The target is a YdhR family protein from Trebonia kvetii: MSCLRWPRQLVTGAAGRRTAPPGTRTNTNERQRHMHIQVITFKLDGIDEAAYQAHVEQSAPAFAAMPGLRAKIWLANEQTNTYGGIYTWDDVAAMKAYQSGKIFQGLQANPHMIDVAVRDFSVLAGPTRVTRGGY

The starting design is a 67-residue minibinder: QLSPAERKKRELLEKMQKIKEKYEKNKHHHHHHHEVAEEFEDLMYEYLKLVAKSMGNDEFFLYFAAV

In silico complex, binder last:
Amino acid sequence: MSCLRWPRQLVTGAAGRRTAPPGTRTNTNERQRHMHIQVITFKLDGIDEAAYQAHVEQSAPAFAAMPGLRAKIWLANEQTNTYGGIYTWDDVAAMKAYQSGKIFQGLQANPHMIDVAVRDFSVLAGPTRVTRGGY
Amino acid sequence: QLSPAERKKRELLEKMQKIKEKYEKNKHHHHHHHEVAEEFEDLMYEYLKLVAKSMGNDEFFLYFAAV
Repeated sequence: MSCLRWPRQLVTGAAGRRTAPPGTRTNTNERQRHMHIQVITFKLDGIDEAAYQAHVEQSAPAFAAMPGLRAKIWLANEQTNTYGGIYTWDDVAAMKAYQSGKIFQGLQANPHMIDVAVRDFSVLAGPTRVTRGGY
Repeated sequence: QLSPAERKKRELLEKMQKIKEKYEKNKHHHHHHHEVAEEFEDLMYEYLKLVAKSMGNDEFFLYFAAV
């Protein structure tokens, strides 16, 4: 069984990355190590996409001010009646504070938003940085 | 010039922005996360209520569905 050298070297062979300014590389890696992704989707029932879009345009500034939320990508797919967001959190604690809060609980209680699905992920920092997926 | 409701919405957003600024300055401290979240969520809840009213929506649950 031959050893594939490139996977091991890619994981441990970060000499070039380690020669970047220490603060820049360290901060980026640390942010991605703690960064947590949350994907929330739901379907609309009893309101259409235009009504939903008008509402979220007014609510987006409040999300922009949310402590611990780095970014939110707002999702739409009219063909599948599926909407939602991809949330980038500072860490798991920030995500859990939102998910246990009354704003999130209001989403789950809203009769116009059905089939609510929630998933969350840590970030694989190395490959994410290579493809510029960090903030 | 602004209606009372629009002025209130602006005030709430400004308060939310200040909470975020305070959070960013202190986020490496161990003891403030849930206090900040609770205060922020109270302001955001009132903001979303005003948004729903401005859209002529009487359904209470739409305040909570602004995600």

The binder's first two helices lie across a largely nonpolar stretch of the target, P61 to L69, with the target's charged D90 and K102 nearby. A short third helix reaches toward the target loop at N110 to H112. All structures and effects described here are computed from models of the interface, not measured. Each step applies its mutations to the running best.

## Step 1: M16Y, F40W, L62N

For the binder carrying M16Y, F40W and L62N, predicted association is strongly disfavored relative to the start. Both new rings find extra contacts, but binder M44 loses target M66, and N62 gives up the leucine's contact with target H112. Crowding by the tryptophan may contribute, though the mutations cannot be separated.

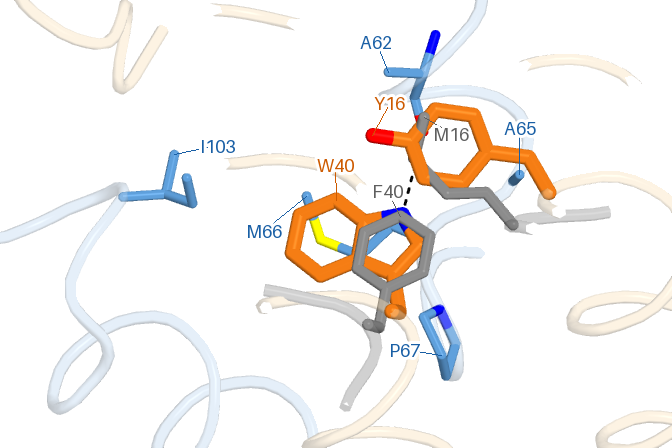
F40W and M16Y near target A62, A65, M66, P67 and I103, with old side chains gray, new ones orange and target residues blue. Only one of the repeated predictions is pictured each time, with dashes for its possible hydrogen bonds; the text counts only contacts that most of the models share.

## Step 2: M16V, E41A, A65T

Following M16V, E41A and A65T, the binder is predicted to bind far more weakly. In helix 2, alanine cannot make E41's hydrogen bond to the target K102 backbone, a likely cost. In helix 1, V16 trades target A62 for target A65, while binder position 65 still only grazes the surface.

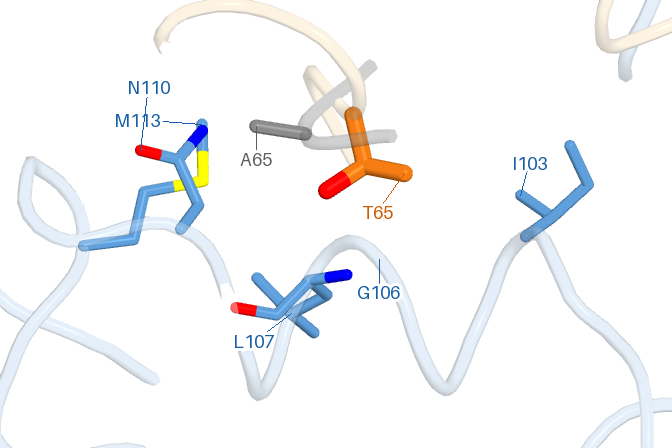
A65T near target I103, G106, L107, N110 and M113.

## Step 3: L13W, F61Y, L62M

With L13W, F61Y and L62M in place, the modelled binder plausibly binds about the same. W13 adds a hydrogen bond to the target P61 backbone, while the two helix 3 positions let go of target N110 to H112. Gain and loss may cancel, and nothing is kept.

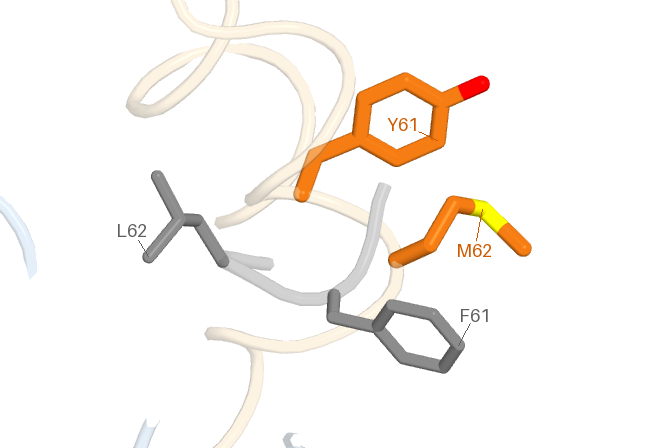
F61Y and L62M, with the old binder laid onto the new pose.

## Step 4: Q17I, E41D, F64M

Predicted affinity for the Q17I, E41D, F64M variant stays about the same. D41 adds a salt bridge to target K102, M64 moves from target G106 to I47, Y52 and M113, and I17 remains marginal. The new contacts bring no clear net benefit, so the start remains the running best.

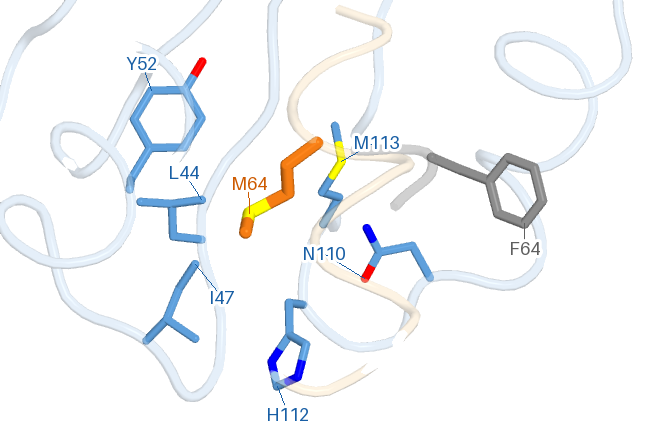
F64M near target I47, Y52 and M113, with the old binder laid onto the new pose.

## Step 5: K9R, Y23F, Y47F

For the binder carrying K9R, Y23F and Y47F, computed association is on par with the running best, which stays. Removing the tyrosine hydroxyls removes hydrogen bonds to target D90 and the Q58 backbone, and binder K27 loses its salt bridge too. R9 makes no lasting contact. These polar links look dispensable here.

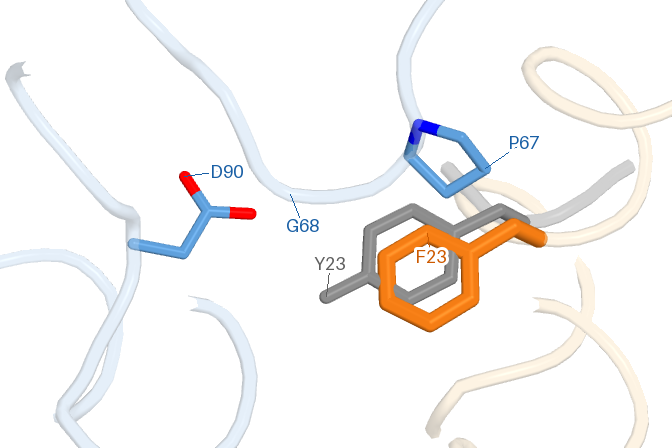
Y23F beside target P67, G68 and D90.

## Step 6: K20R, E41D, A65G

Following K20R, E41D and A65G, the binder is predicted to bind more strongly, and all three carry forward. Arginine offers more hydrogen bond donors than lysine, and R20 in helix 1 reaches the backbone of target A64 as well as M66 and L69. D41 pairs with target K102 and bonds to the backbone there and at I103. G65 only brushes the target but may let helix 3 rearrange. E41D also appeared in the neutral step 4, so it may not be enough alone.

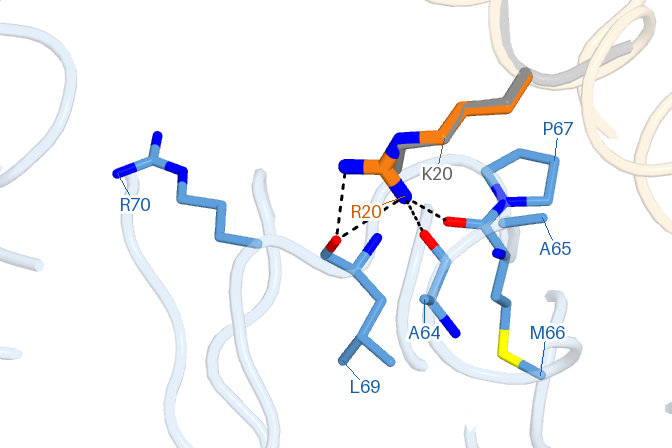
K20R beside target A64, A65, M66 and L69.

## Step 7: R20L, Y23G, Y47L

With R20L, Y23G and Y47L in place, the modelled binder plausibly binds far worse. Its placement is too uncertain to read contacts from. Leucine cannot replace R20's side-chain hydrogen bonds, and glycine may destabilize helix 1, but both explanations are inferences.

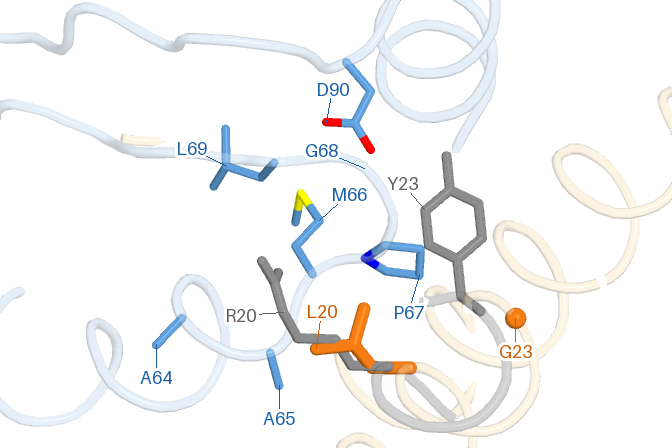
R20L and Y23G with target A64 to L69 and D90.

## Step 8: M55L, N57Q, V67A

Predicted affinity for the M55L, N57Q, V67A variant goes up, making it the running best. In the loop before helix 3, the longer Q57 hydrogen bonds to target H55 and the A51 backbone, where asparagine had no stable partner. The terminal residue already rests on target F42 and M113, and as alanine it adds a backbone hydrogen bond to target Y87 alongside the one to K72. L55 preserves the packing on target A54 and H55. Either set of new bonds could contribute.

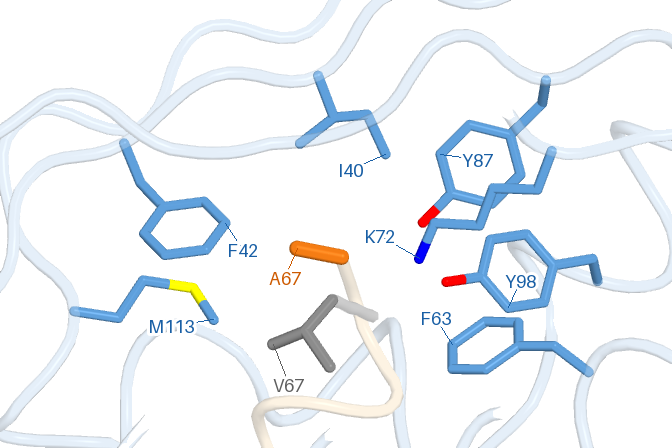
V67A among target F42, K72, Y87 and M113.

## Step 9: K18E, H28R, S54N

For the binder carrying K18E, H28R and S54N, predicted association is disfavored relative to the running best. None of these positions holds the target firmly before or after, so their own contacts do not explain it. Elsewhere, helix 3 loses contacts with target Y98, F104 and A109.

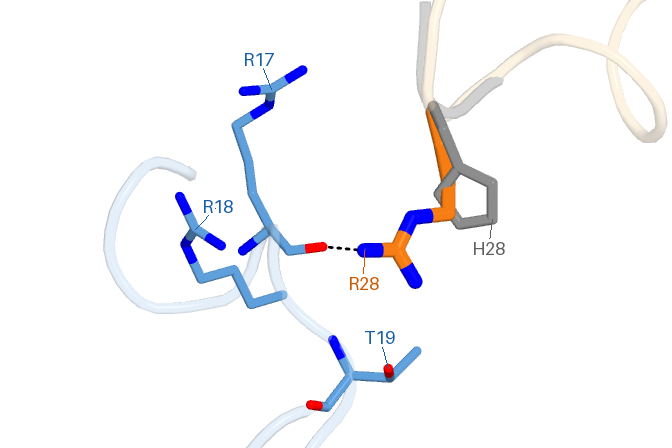
H28R near target R17, R18 and T19, with the old binder laid onto the new pose.

## Step 10: Q57N, F64Y, A66I

Following Q57N, F64Y and A66I, the binder is expected to bind more weakly. Shortening Q57 removes its hydrogen bonds. In the running best, F64 fills a mostly hydrophobic pocket of target F42, L44, I47, Y52, H112 and M113. Y64 sits on target I103 instead, while I66 moves onto target Y52, H55 and M113, suggesting that the larger side chains reseat helix 3.

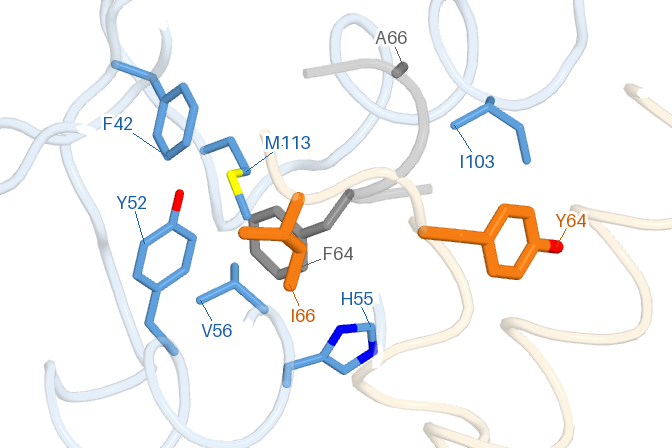
A66I and F64Y near target Y52, H55, I103 and M113, with the old binder laid onto the new pose.

## Step 11: R20I, K27N, F64N

With R20I, K27N and F64N in place, the modelled binder plausibly binds worse. I20 still touches target A65 but makes none of arginine's hydrogen bonds, and N27 drops the salt bridge to target D90. N64 bonds to target N110 yet leaves much of the pocket untouched, probably a poor trade.

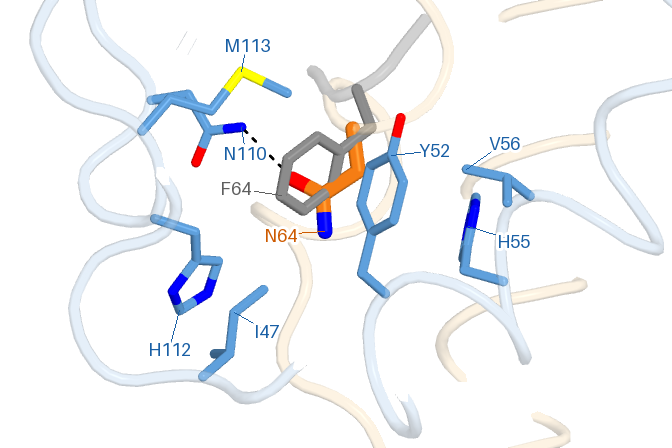
F64N near target Y52, N110 and M113.

## Step 12: A37M, L48Q, S54Y

Predicted affinity for the A37M, L48Q, S54Y variant goes down. Along helix 2, M37 gains target Y98, the polar Q48 loosens from target S59, and Y54 finds no partner. Binder M44 and Y45 also lose packing, so the helix may sit less snugly.

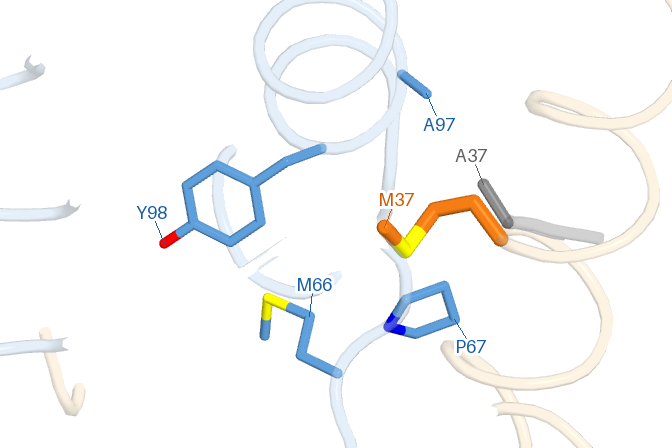
A37M near target M66, P67, A97 and Y98.

## Step 13: K27R, Q57A, F61Y

For the binder carrying K27R, Q57A and F61Y, computed association is disfavored. R27 keeps the bridge to target D90 but approaches target R31 and R70, which may repel it. A57 cannot make glutamine's hydrogen bonds, and Y61 retains most of phenylalanine's contacts but loses target A51.

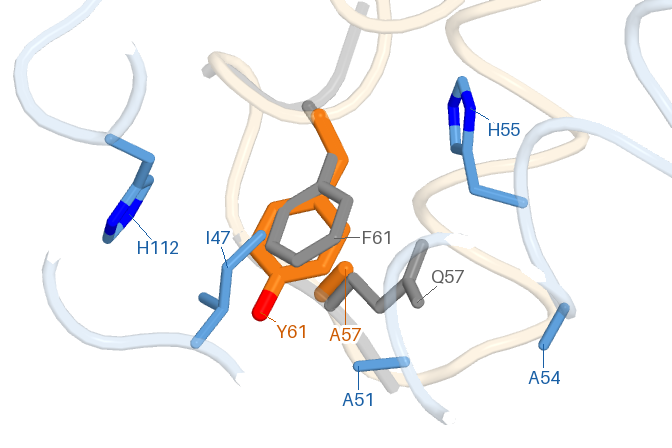
F61Y and Q57A near target I47, A51, H55 and H112.

## Step 14: Y23H, M44T, L48F

Following Y23H, M44T and L48F, the binder is predicted to bind more weakly. M44 spans target A62, F63, M66 and I103, a nonpolar patch that the short threonine hardly reaches. H23 keeps only target P67. F48 adds packing on target A62 and I103, apparently too little to compensate.

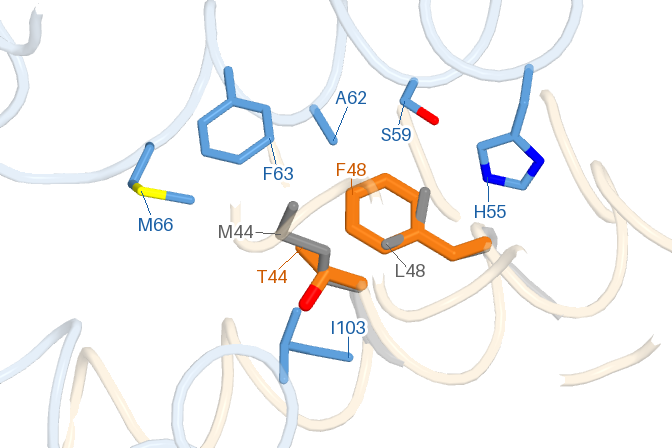
L48F and M44T near target S59, A62, F63, M66 and I103.

## Step 15: A52G, L55A, F60Y

With A52G, L55A and F60Y in place, the modelled binder plausibly binds worse. A55 falls short of target A54 and H55, and nearby binder Q57 loses its hydrogen bonds. G52 may also loosen the end of helix 2. Y60 gains contact with target N110 without rescuing the design.

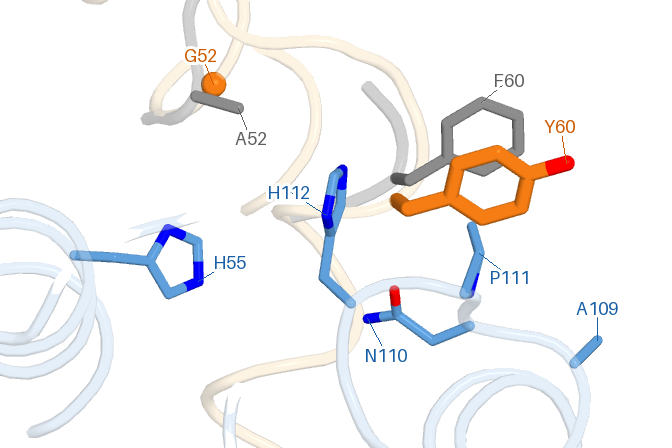
F60Y and A52G near target H55, N110 and P111.

## Step 16: Y23M, Q57E, F64S

Predicted affinity for the Y23M, Q57E, F64S variant goes down. The small, polar S64 touches only target Y52 and H55, giving up most of the pocket, a likely cost. E57 still bonds to target H55 but not to the A51 backbone, perhaps because it lacks glutamine's donor group. M23 loses target G68 and D90.

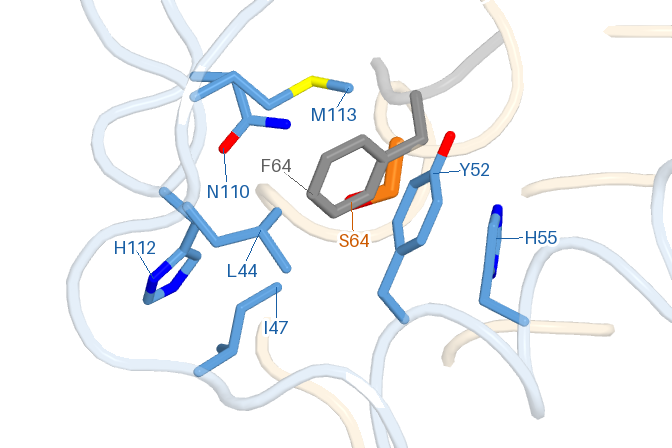
F64S near target L44, I47, Y52, H55 and M113.

## What this target wants

The overall best comes from step 8. It carries K20R, E41D, M55L, N57Q, A65G and V67A, has a confidently modelled interface, and is predicted to bind far better than the start.

Its sequence is: QLSPAERKKRELLEKMQKIREKYEKNKHHHHHHHEVAEEFDDLMYEYLKLVAKSLGQDEFFLYFGAA

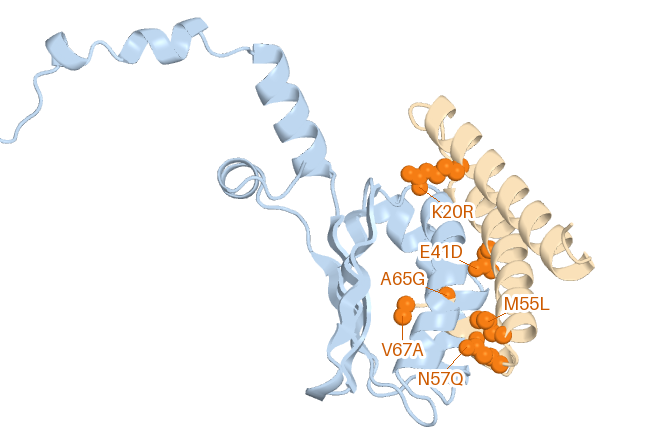
The final complex, with the target pale blue, the binder pale orange and side chains that differ from the start as orange spheres.

Because mutations always arrive together, preferences at single positions are inferences. On helices 1 and 2, the predictions favor a nonpolar face of F40, M44, L48 and L55, supported by two polar anchors: arginine at 20, donating hydrogen bonds to the target backbone, and aspartate at 41, facing target K102.

Toward the binder's end, they favor glutamine at 57 to reach target A51 and H55, phenylalanine at 61, and another at 64 to fill the hydrophobic pocket. Small residues at 65 to 67 appear to let the backbone bond to target K72, Y87 and Y98.

The tyrosine hydroxyls at binder 23 and 47 look optional, at least in the starting design. The predictions disfavor designs that put aliphatic residues at 20 or 41, shorten 55 or 57, enlarge 40 or 66, or place polar side chains at 44, 48 or 64.